# A nanobody against a DUF7673 domain-containing protein

The target is a DUF7673 domain-containing protein from the Hyphomicrobiales, and the sequence used here may represent a single domain of it.

Target sequence: MDETTRAAFERLLTIARSDTGQSRRVADFILAWWNAMDLGGFDIADLFAVDEAIARDMATVFAYVASRPVAEYPEAYRTEIEDVIQQWRPDVWAKATEAV

The site is formed mainly by helices, with a few loop residues, and mixes aromatic and aliphatic side chains with polar and charged ones. The binder is a 125-residue nanobody whose recognition loops are CDR1, CDR2 and CDR3.

Starting design: QVQLQESGGGLVQAGGSLRLSCAASGRTISDYAMGWFRQAPGKEREFVATISSSGGSTYYTDSVKGRFTISRDNAKNTVYLQMNSLKPDDTAVYYCAARNLLGPPGSSEPYYPYWGQGTQVTVSS

Modelled complex:
Amino acid sequence: MDETTRAAFERLLTIARSDTGQSRRVADFILAWWNAMDLGGFDIADLFAVDEAIARDMATVFAYVASRPVAEYPEAYRTEIEDVIQQWRPDVWAKATEAV
Amino acid sequence: QVQLQESGGGLVQAGGSLRLSCAASGRTISDYAMGWFRQAPGKEREFVATISSSGGSTYYTDSVKGRFTISRDNAKNTVYLQMNSLKPDDTAVYYCAARNLLGPPGSSEPYYPYWGQGTQVTVSS
């Protein structure tokens, strides 16, 4: 992942881990890349409901994903993405982390 | 943590069928996506099939499409691999594997933290 994409993705992660009105939409975007099948997709119309800077960062990350010749996931950010799952998909988190 | 045990392997003639079972214990498989991998002698372990935790999505490696079917039975806490039209090239040890919903989807071996012991499938010509 190049520096421009990494910076954009890290800014998006920071927003997704907060609790502002845009944070849910940014979380939806990140989790759609991570695991849309189990965590849900991203509604493209939400690009109209986030700040322009956020939408541009989403576009940067999407262009990177679109250019990959094989499936690739942002695994270096697993801990941060798990925080996003816990915050925005708490039922999935509870089932997946339930012990004994 | 989930524990996995494969069964149903054996010797079969080319063109025949086998059904592999993967019995899970410790946790229900409803919390896991499940996969099958195989390793032929002298080769690296390769992805065969995966099924989502809900059972709504399946994916197969190209060499088994149309011949193998992955399924799950949550009441029995078991995943199956129905193998039809078997070929000598299908000879391998077959492993059941599981991943939780927290990881990304896909066929990559590093994303499957839980593995069974394997069951041998031998297809004679």
């Amino acid at each position: 992942m190049d520096e421009t994409t990494r910076a954009a993705f890290e800014r998006l992660l920071t927003i997704a881990r907060s609790d502002t009105g845009q944070s849910r939409r940014v979380a939806d975007f990140i989790l759609a890349w991570w695991n849309a099948m189990d965590l849900g997709g991203f509604d493209i119309a939400d690009l109209f409901a986030v700040d322009e800077a956020i939408a541009r960062d989403m576009a940067t990350v999407f262009a990177y994903v679109a250019s990959r010749p094989v499936a690739e996931y942002p695994e270096a950010y697993r801990t941060e993405i798990e925080d996003v799952i816990q915050q925005w998909r708490p039922d999935v988190w509870a089932k997946a982390t339930e012990a004994v | 943590q989930v524990q996995l045990q494969e069964s149903g392997g054996g010797l079969v003639q080319a063109g025949g069928s086998l059904r592999l079972s993967c019995a899970a214990s410790g946790r229900t498989i409803s919390d896991y996506a499940m996969g099958w991998f195989r390793q032929a002698p002298g080769k690296e372990r390769e992805f065969v099939a995966t099924i989502s935790s809900s059972g709504g999505s399946t994916y197969y490696t190209d060499s088994v499409k149309g011949r193998f079917t992955i399924s799950r039975d949550n009441a029995k806490n078991t995943v199956y691999l129905q193998m039809n039209s078997l070929k000598p090239d299908d000879t391998a040890v077959y492993y059941c594997a599981a991943r939780n919903l927290l990881g990304p989807p896909g066929s990559s071996e590093p994303y499957y933290p839980y593995w069974g012991q394997g069951t041998q499938v031998t297809v004679s010509s």

Residues are numbered sequentially along each chain, not by an antibody scheme. All structures and binding effects here are computed, and none has been tested by experiment. Each variant mutates the current lead, the best binder design so far, and is compared with it.

## 1. Ser30Glu/Gly103Ser/Pro105Ala

If Ser30Glu/Gly103Ser/Pro105Ala is applied to the starting design, predicted binding rises sharply. The start has no reliable placement on the target, whereas the variant adopts a defined one. In CDR1, Glu30 makes a backbone hydrogen bond to target Lys95. In CDR3, Ser103 makes one to target Asn35, while Ala105 rests against Asn35 and pairs its backbone with that of target Trp34.

Proline lacks a backbone NH and restricts the chain, so its removal may permit this pairing, although no mutation can be credited separately. The variant becomes the current lead.

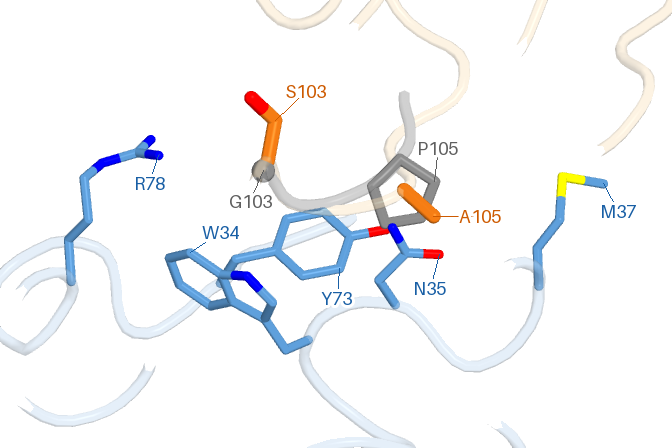
Pro105Ala and Gly103Ser, with old side chains in gray, new ones in orange, and target Trp34, Asn35, Met37, Tyr73 and Arg78 in blue. These views use one predicted model apiece and draw its polar contacts as dashes; some don't hold up in repeat predictions, and the text doesn't count them.

## 2. Ser52Ala/Ser103Asn

In a word, the prediction for Ser52Ala/Ser103Asn is better. Ala52 in CDR2 lies against target Met37, as serine did. Asn103 keeps the backbone bond to target Asn35 and adds a hydrogen bond to target Arg78. In CDR1, Arg27 gains contact with target Ala99, while Glu30 loses its bond to target Lys95.

The longer reach of the amide and a nonpolar neighbor for methionine could both contribute. Both mutations are carried forward.

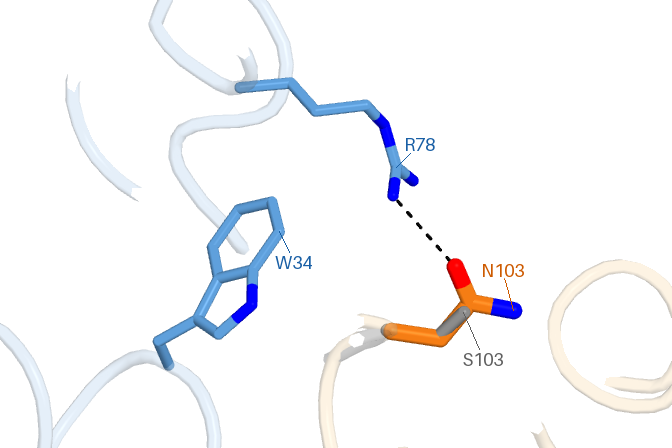
Ser103Asn with target Trp34 and Arg78.

## 3. Asn103Leu/Tyr111Ser

Asn103Leu/Tyr111Ser is predicted to make the nanobody a far weaker binder than the current lead. In the lead, Tyr111 of CDR3 lies against target Tyr73 and Glu75 and hydrogen-bonds to the latter. Serine is probably too short to do the same, and leucine at 103 has no polar side-chain group to offer target Arg78. The variant cannot be placed reliably and is set aside.

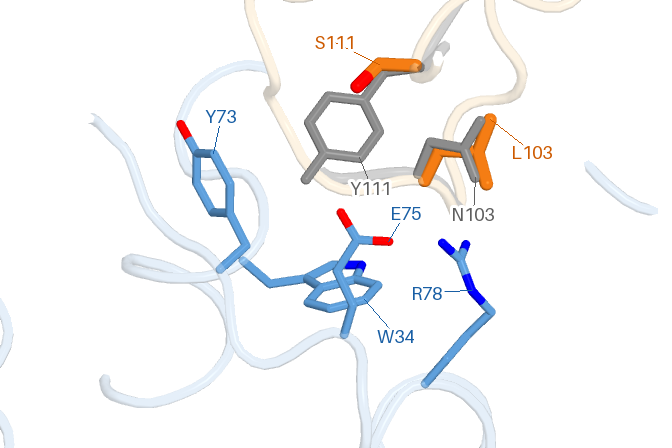
Asn103Leu and Tyr111Ser with target Trp34, Tyr73, Glu75 and Arg78.

## 4. Tyr111Asp

As modelled, the Tyr111Asp variant seems to bind much less strongly than the current lead. This mutation alone is enough to leave the binding mode uncertain. A likely reason is that it removes the ring that meets target Tyr73 and replaces a hydrogen-bond partner of target Glu75 with a like charge. Tyr111 stays.

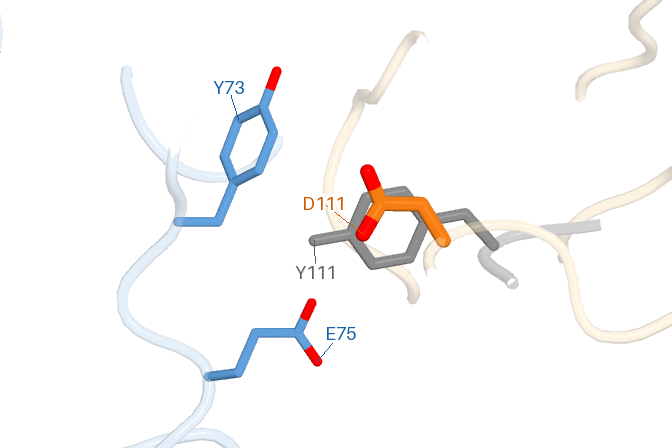
Tyr111Asp with target Tyr73 and Glu75.

## 5. Asn103Leu/Pro104Ser

Asn103Leu/Pro104Ser appears highly detrimental to predicted binding. In the lead's CDR3, Asn103 bonds to target Asn35 and Arg78, and Pro104 nestles against target Trp34 and Tyr73. No dependable complex emerges for the variant. Putting a nonpolar residue at a polar contact and a polar residue against aromatic rings may spoil both, but the effects cannot be separated. Neither mutation is kept.

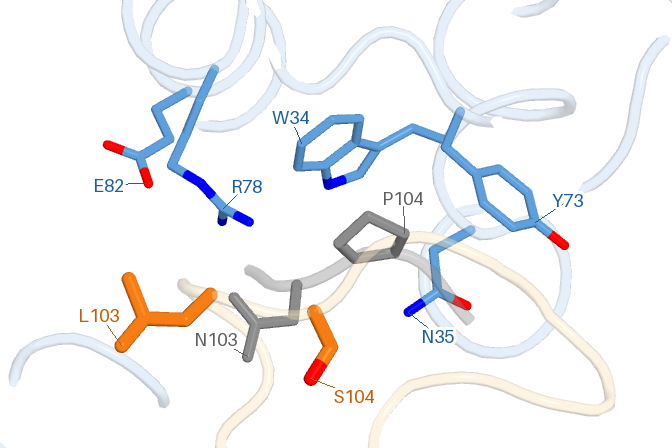
Asn103Leu and Pro104Ser with target Trp34, Asn35, Tyr73, Arg78 and Glu82.

## 6. Ser53Arg

The computed verdict on Ser53Arg is strongly unfavorable. Ser53 in CDR2 only grazes target Asp38 and Lys95, whereas arginine forms a salt bridge with Asp38. Binder Arg27 also gains contact with target Val100, and binder Asp31 no longer lies near the like charge of target Glu98.

Against these apparent gains, binder Thr50 and Ser57 both lose their packing on target Met37. Accommodating arginine may shift CDR2 at a cost that the salt bridge does not repay. The lead is unchanged.

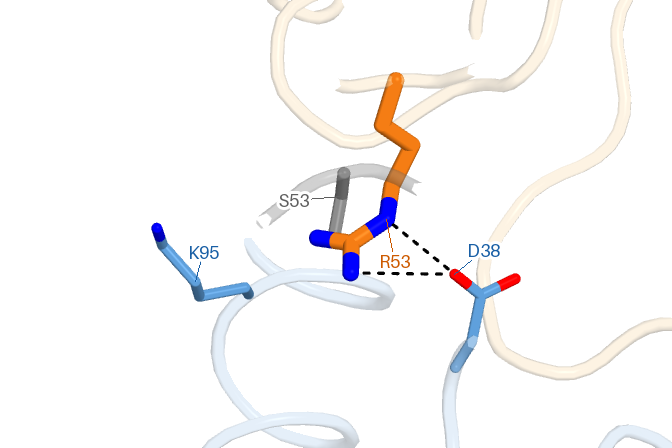
Ser53Arg with target Asp38 and Lys95.

## 7. Gly106Ala

If Gly106Ala is introduced, binding is expected to fall steeply. Gly106 in CDR3 merely brushes target Tyr73, yet adding a methyl group leaves the nanobody without a clear placement. So light a contact does not explain the loss. The loop may need the small size of glycine or its unusual backbone angles, and the lead retains it.

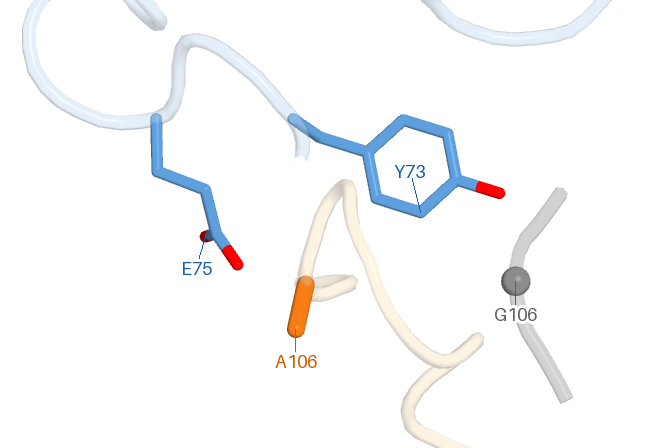
Gly106Ala, with the variant laid onto the earlier design's pose, beside target Tyr73 and Glu75.

## 8. Arg99Gln/Asn103Gly/Tyr111Asp

Summed up briefly, Arg99Gln/Asn103Gly/Tyr111Asp is predicted to be far worse. Arg99 in CDR3 forms a salt bridge with target Asp38, which neutral glutamine cannot reproduce. Glycine removes the amide at 103, and aspartate removes the ring at 111, leaving a variant with no settled binding mode. Because Tyr111Asp is very damaging alone, the result says little about the other two mutations. None is adopted.

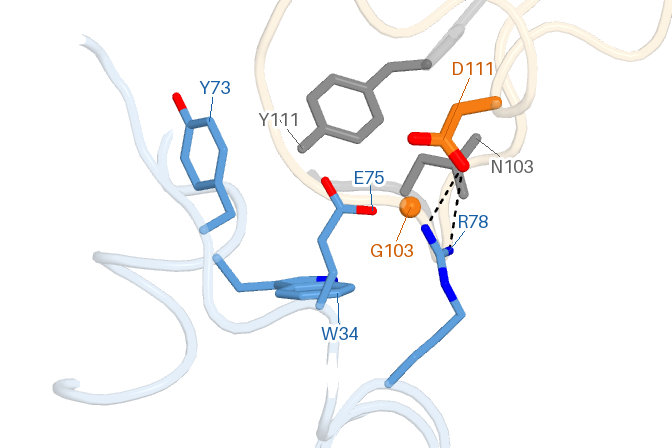
Asn103Gly and Tyr111Asp with target Trp34, Tyr73, Glu75 and Arg78.

## 9. Ser53Asn/Ser57Ala/Pro104Thr

Ser53Asn/Ser57Ala/Pro104Thr may, by prediction, render the nanobody much less potent at binding. In the lead, Ser53 lightly touches target Asp38 and Lys95, Ser57 rests on target Met37, and Pro104 meets target Trp34 and Tyr73. The new contacts cannot be assigned with confidence. Loss of the proline ring is a plausible cause, though the CDR2 mutations may share responsibility. The lead stands.

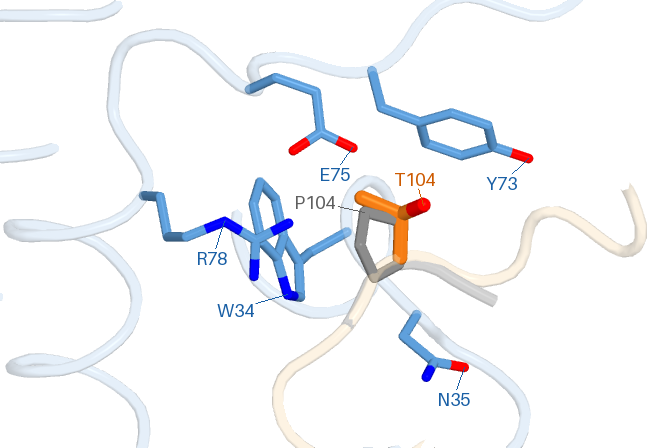
Pro104Thr with target Trp34, Asn35, Tyr73, Glu75 and Arg78.

## 10. Pro104Lys

The Pro104Lys variant seems, in the model, to bind far more weakly than the current lead. Here position 104 changes alone, and the defined binding mode is again lost. Proline stiffens the loop and presents a compact ring to target Trp34 and Tyr73. Lysine does neither, nor do serine and threonine, which suggests a common reason for the three outcomes. Pro104 is retained.

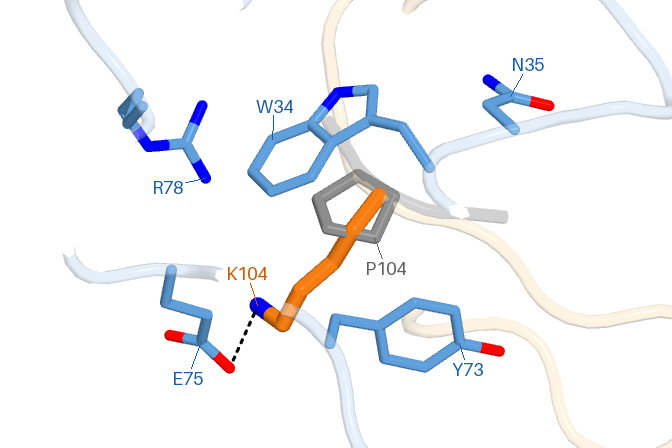
Pro104Lys with target Trp34, Asn35, Tyr73, Glu75 and Arg78.

## 11. Ser57Leu/Tyr111Trp

Ser57Leu/Tyr111Trp appears severely detrimental to computed binding. Both mutations enlarge a contact residue, and the variant finds no convincing position on the target. Leucine could crowd target Met37, where serine already fits. Tryptophan remains aromatic but lacks the tyrosine hydroxyl, the likely partner of target Glu75. Either could account for the loss, and both are discarded.

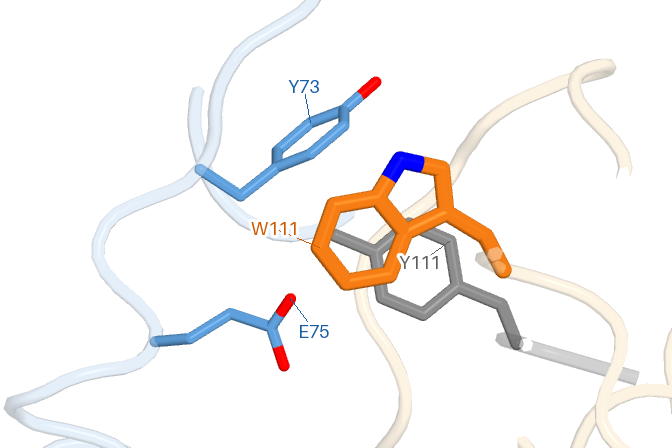
Tyr111Trp with target Tyr73 and Glu75.

## 12. Ala52Asp/Thr58Val

For Ala52Asp/Thr58Val, the predicted effect on binding is strongly unfavorable. In the lead's CDR2, Ala52 sits against target Met37, while Thr58 scarcely reaches it. The variant's placement is uncertain. Pressing a carboxylate against methionine, near the acidic target Asp38, would probably be costly, but a contribution from Val58 cannot be excluded. The lead remains as it is.

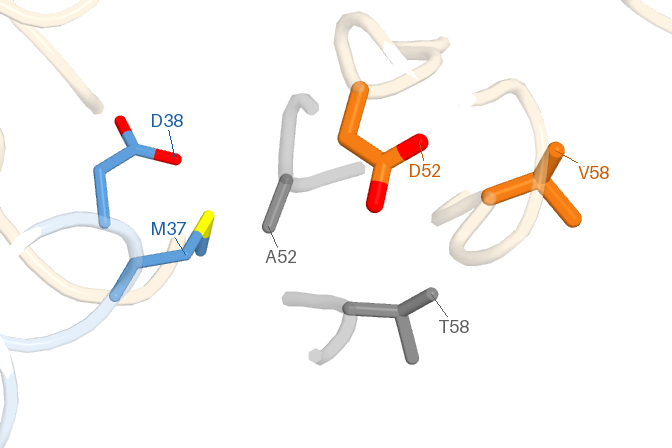
Ala52Asp and Thr58Val with target Met37 and Asp38.

## 13. Pro113Ala

If Pro113Ala is applied, predicted binding goes up. Neither proline nor alanine at this position, near the end of CDR3, makes lasting contact with the target, so the contacts do not explain the gain. Releasing the proline constraint might help the loop settle. The variant becomes the current lead.

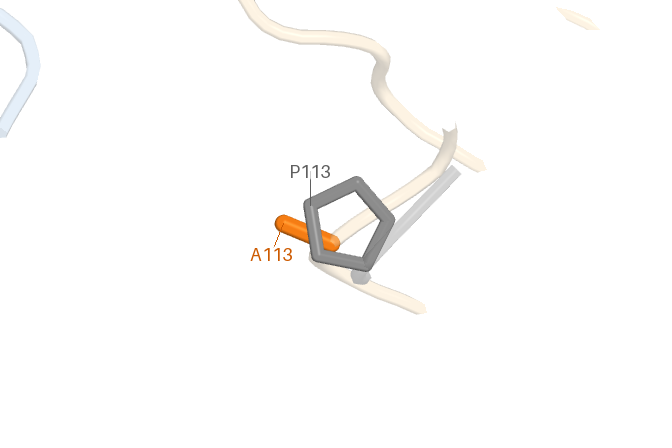
Pro113Ala, with no target residue close enough to be drawn.

## 14. Ser53Tyr/Ala105Ser

The one-word prediction for Ser53Tyr/Ala105Ser is better. In the current lead, Ser53 now makes a backbone hydrogen bond to target Asp38. Tyrosine preserves it and adds packing against target Asp38, Val92 and Lys95. Ser105 repeats the contacts of alanine, pairing with the backbone of target Trp34 and resting on target Asn35.

A broad, uncharged ring suits valine and the hydrocarbon stem of lysine, so the added packing is a plausible source of the gain, although neither mutation is tested alone. Both enter the lead.

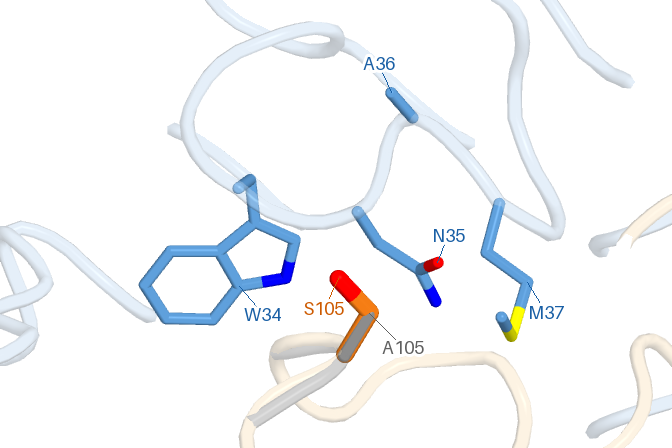
Ala105Ser with target Trp34, Asn35, Ala36 and Met37.

## 15. Tyr53Arg/Leu102Phe

Tyr53Arg/Leu102Phe is expected to leave the nanobody far less potent at binding than the current lead. Leu102 in CDR3 makes a backbone hydrogen bond to target Trp34 and fits against a hydrophobic patch of target Ile85, Trp93 and Ala96. Phenylalanine may be too large or too flat for that patch. Arginine, already unfavorable at 53, also removes the tyrosine ring, so the cost of Phe102 itself is unknown. The variant yields no trustworthy complex and is dropped.

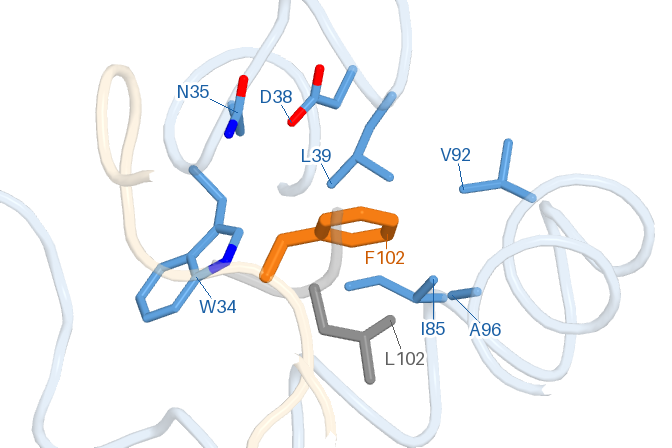
Leu102Phe with target Trp34, Asn35, Asp38, Leu39, Ile85, Val92 and Ala96.

## 16. Tyr53Leu/Arg99Asn/Ser105Asp

The computed assessment of Tyr53Leu/Arg99Asn/Ser105Asp is strongly unfavorable. Leucine replaces the ring lying against target Asp38, Val92 and Lys95, and asparagine cannot maintain the salt bridge to Asp38. Aspartate introduces a charge where CDR3 closely approaches target Trp34 and Asn35. Each could be harmful, but with no reliable structure for the variant the cause remains open. The lead is kept.

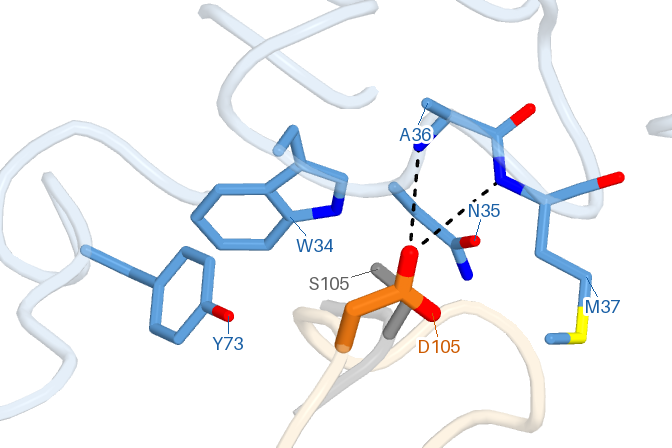
Ser105Asp with target Trp34, Asn35, Ala36, Met37 and Tyr73.

## The resulting design

The best design is variant 14, which carries Ser30Glu/Ser52Ala/Ser53Tyr/Gly103Asn/Pro105Ser/Pro113Ala relative to the start. It is predicted to bind far better than the starting design, and its interface is modelled with confidence.

Final sequence: QVQLQESGGGLVQAGGSLRLSCAASGRTIEDYAMGWFRQAPGKEREFVATIAYSGGSTYYTDSVKGRFTISRDNAKNTVYLQMNSLKPDDTAVYYCAARNLLNPSGSSEPYYAYWGQGTQVTVSS

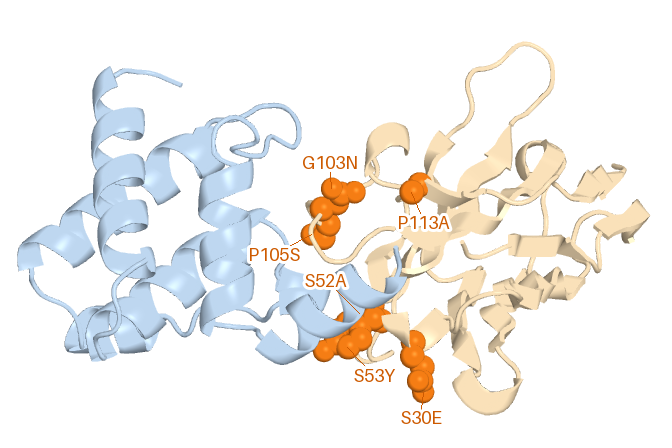
The whole final complex, with the target in pale blue, the binder in pale orange, and side chains that differ from the start as orange spheres.

## What the target asks of a binder

The predictions favor an interface carried mainly by CDR3, whose residues 101, 102, 103 and 105 make backbone hydrogen bonds with target Trp34 and Asn35. Aliphatic side chains supply packing, with Leu101 against target Asp38, Val92 and Lys95, and Leu102 against target Ile85, Trp93 and Ala96. The favored loop continues with an amide at 103 for target Arg78, proline at 104 for target Trp34 and Tyr73, a small neutral residue at 105, and glycine at 106. On either side, Arg99 pairs with target Asp38, and Tyr111 offers a ring and a hydrogen bond to the target's Tyr73 and Glu75 surface. Single mutations support the choices at 104, 106 and 111, while the others rest on contacts or combined changes.

In CDR2, the predictions favor small, uncharged residues at 50, 52 and 57 around target Met37, with tyrosine at 53 reaching target Val92 and Lys95. CDR1 adds packing from Arg27 onto target Glu98 and Ala99. Away from the interface, alanine is preferred to proline at binder position 113.

The clearest changes to avoid are aspartate at 111, lysine at 104, even a methyl group at 106, and arginine at 53. Combined mutations also cast doubt on acids at 52 and 105, leucine at 103, and extra bulk at 57, 102 and 111. Overall, the predictions favor adding contacts that preserve the existing fit, since even a new salt bridge can accompany weaker predicted binding when neighboring packing is lost.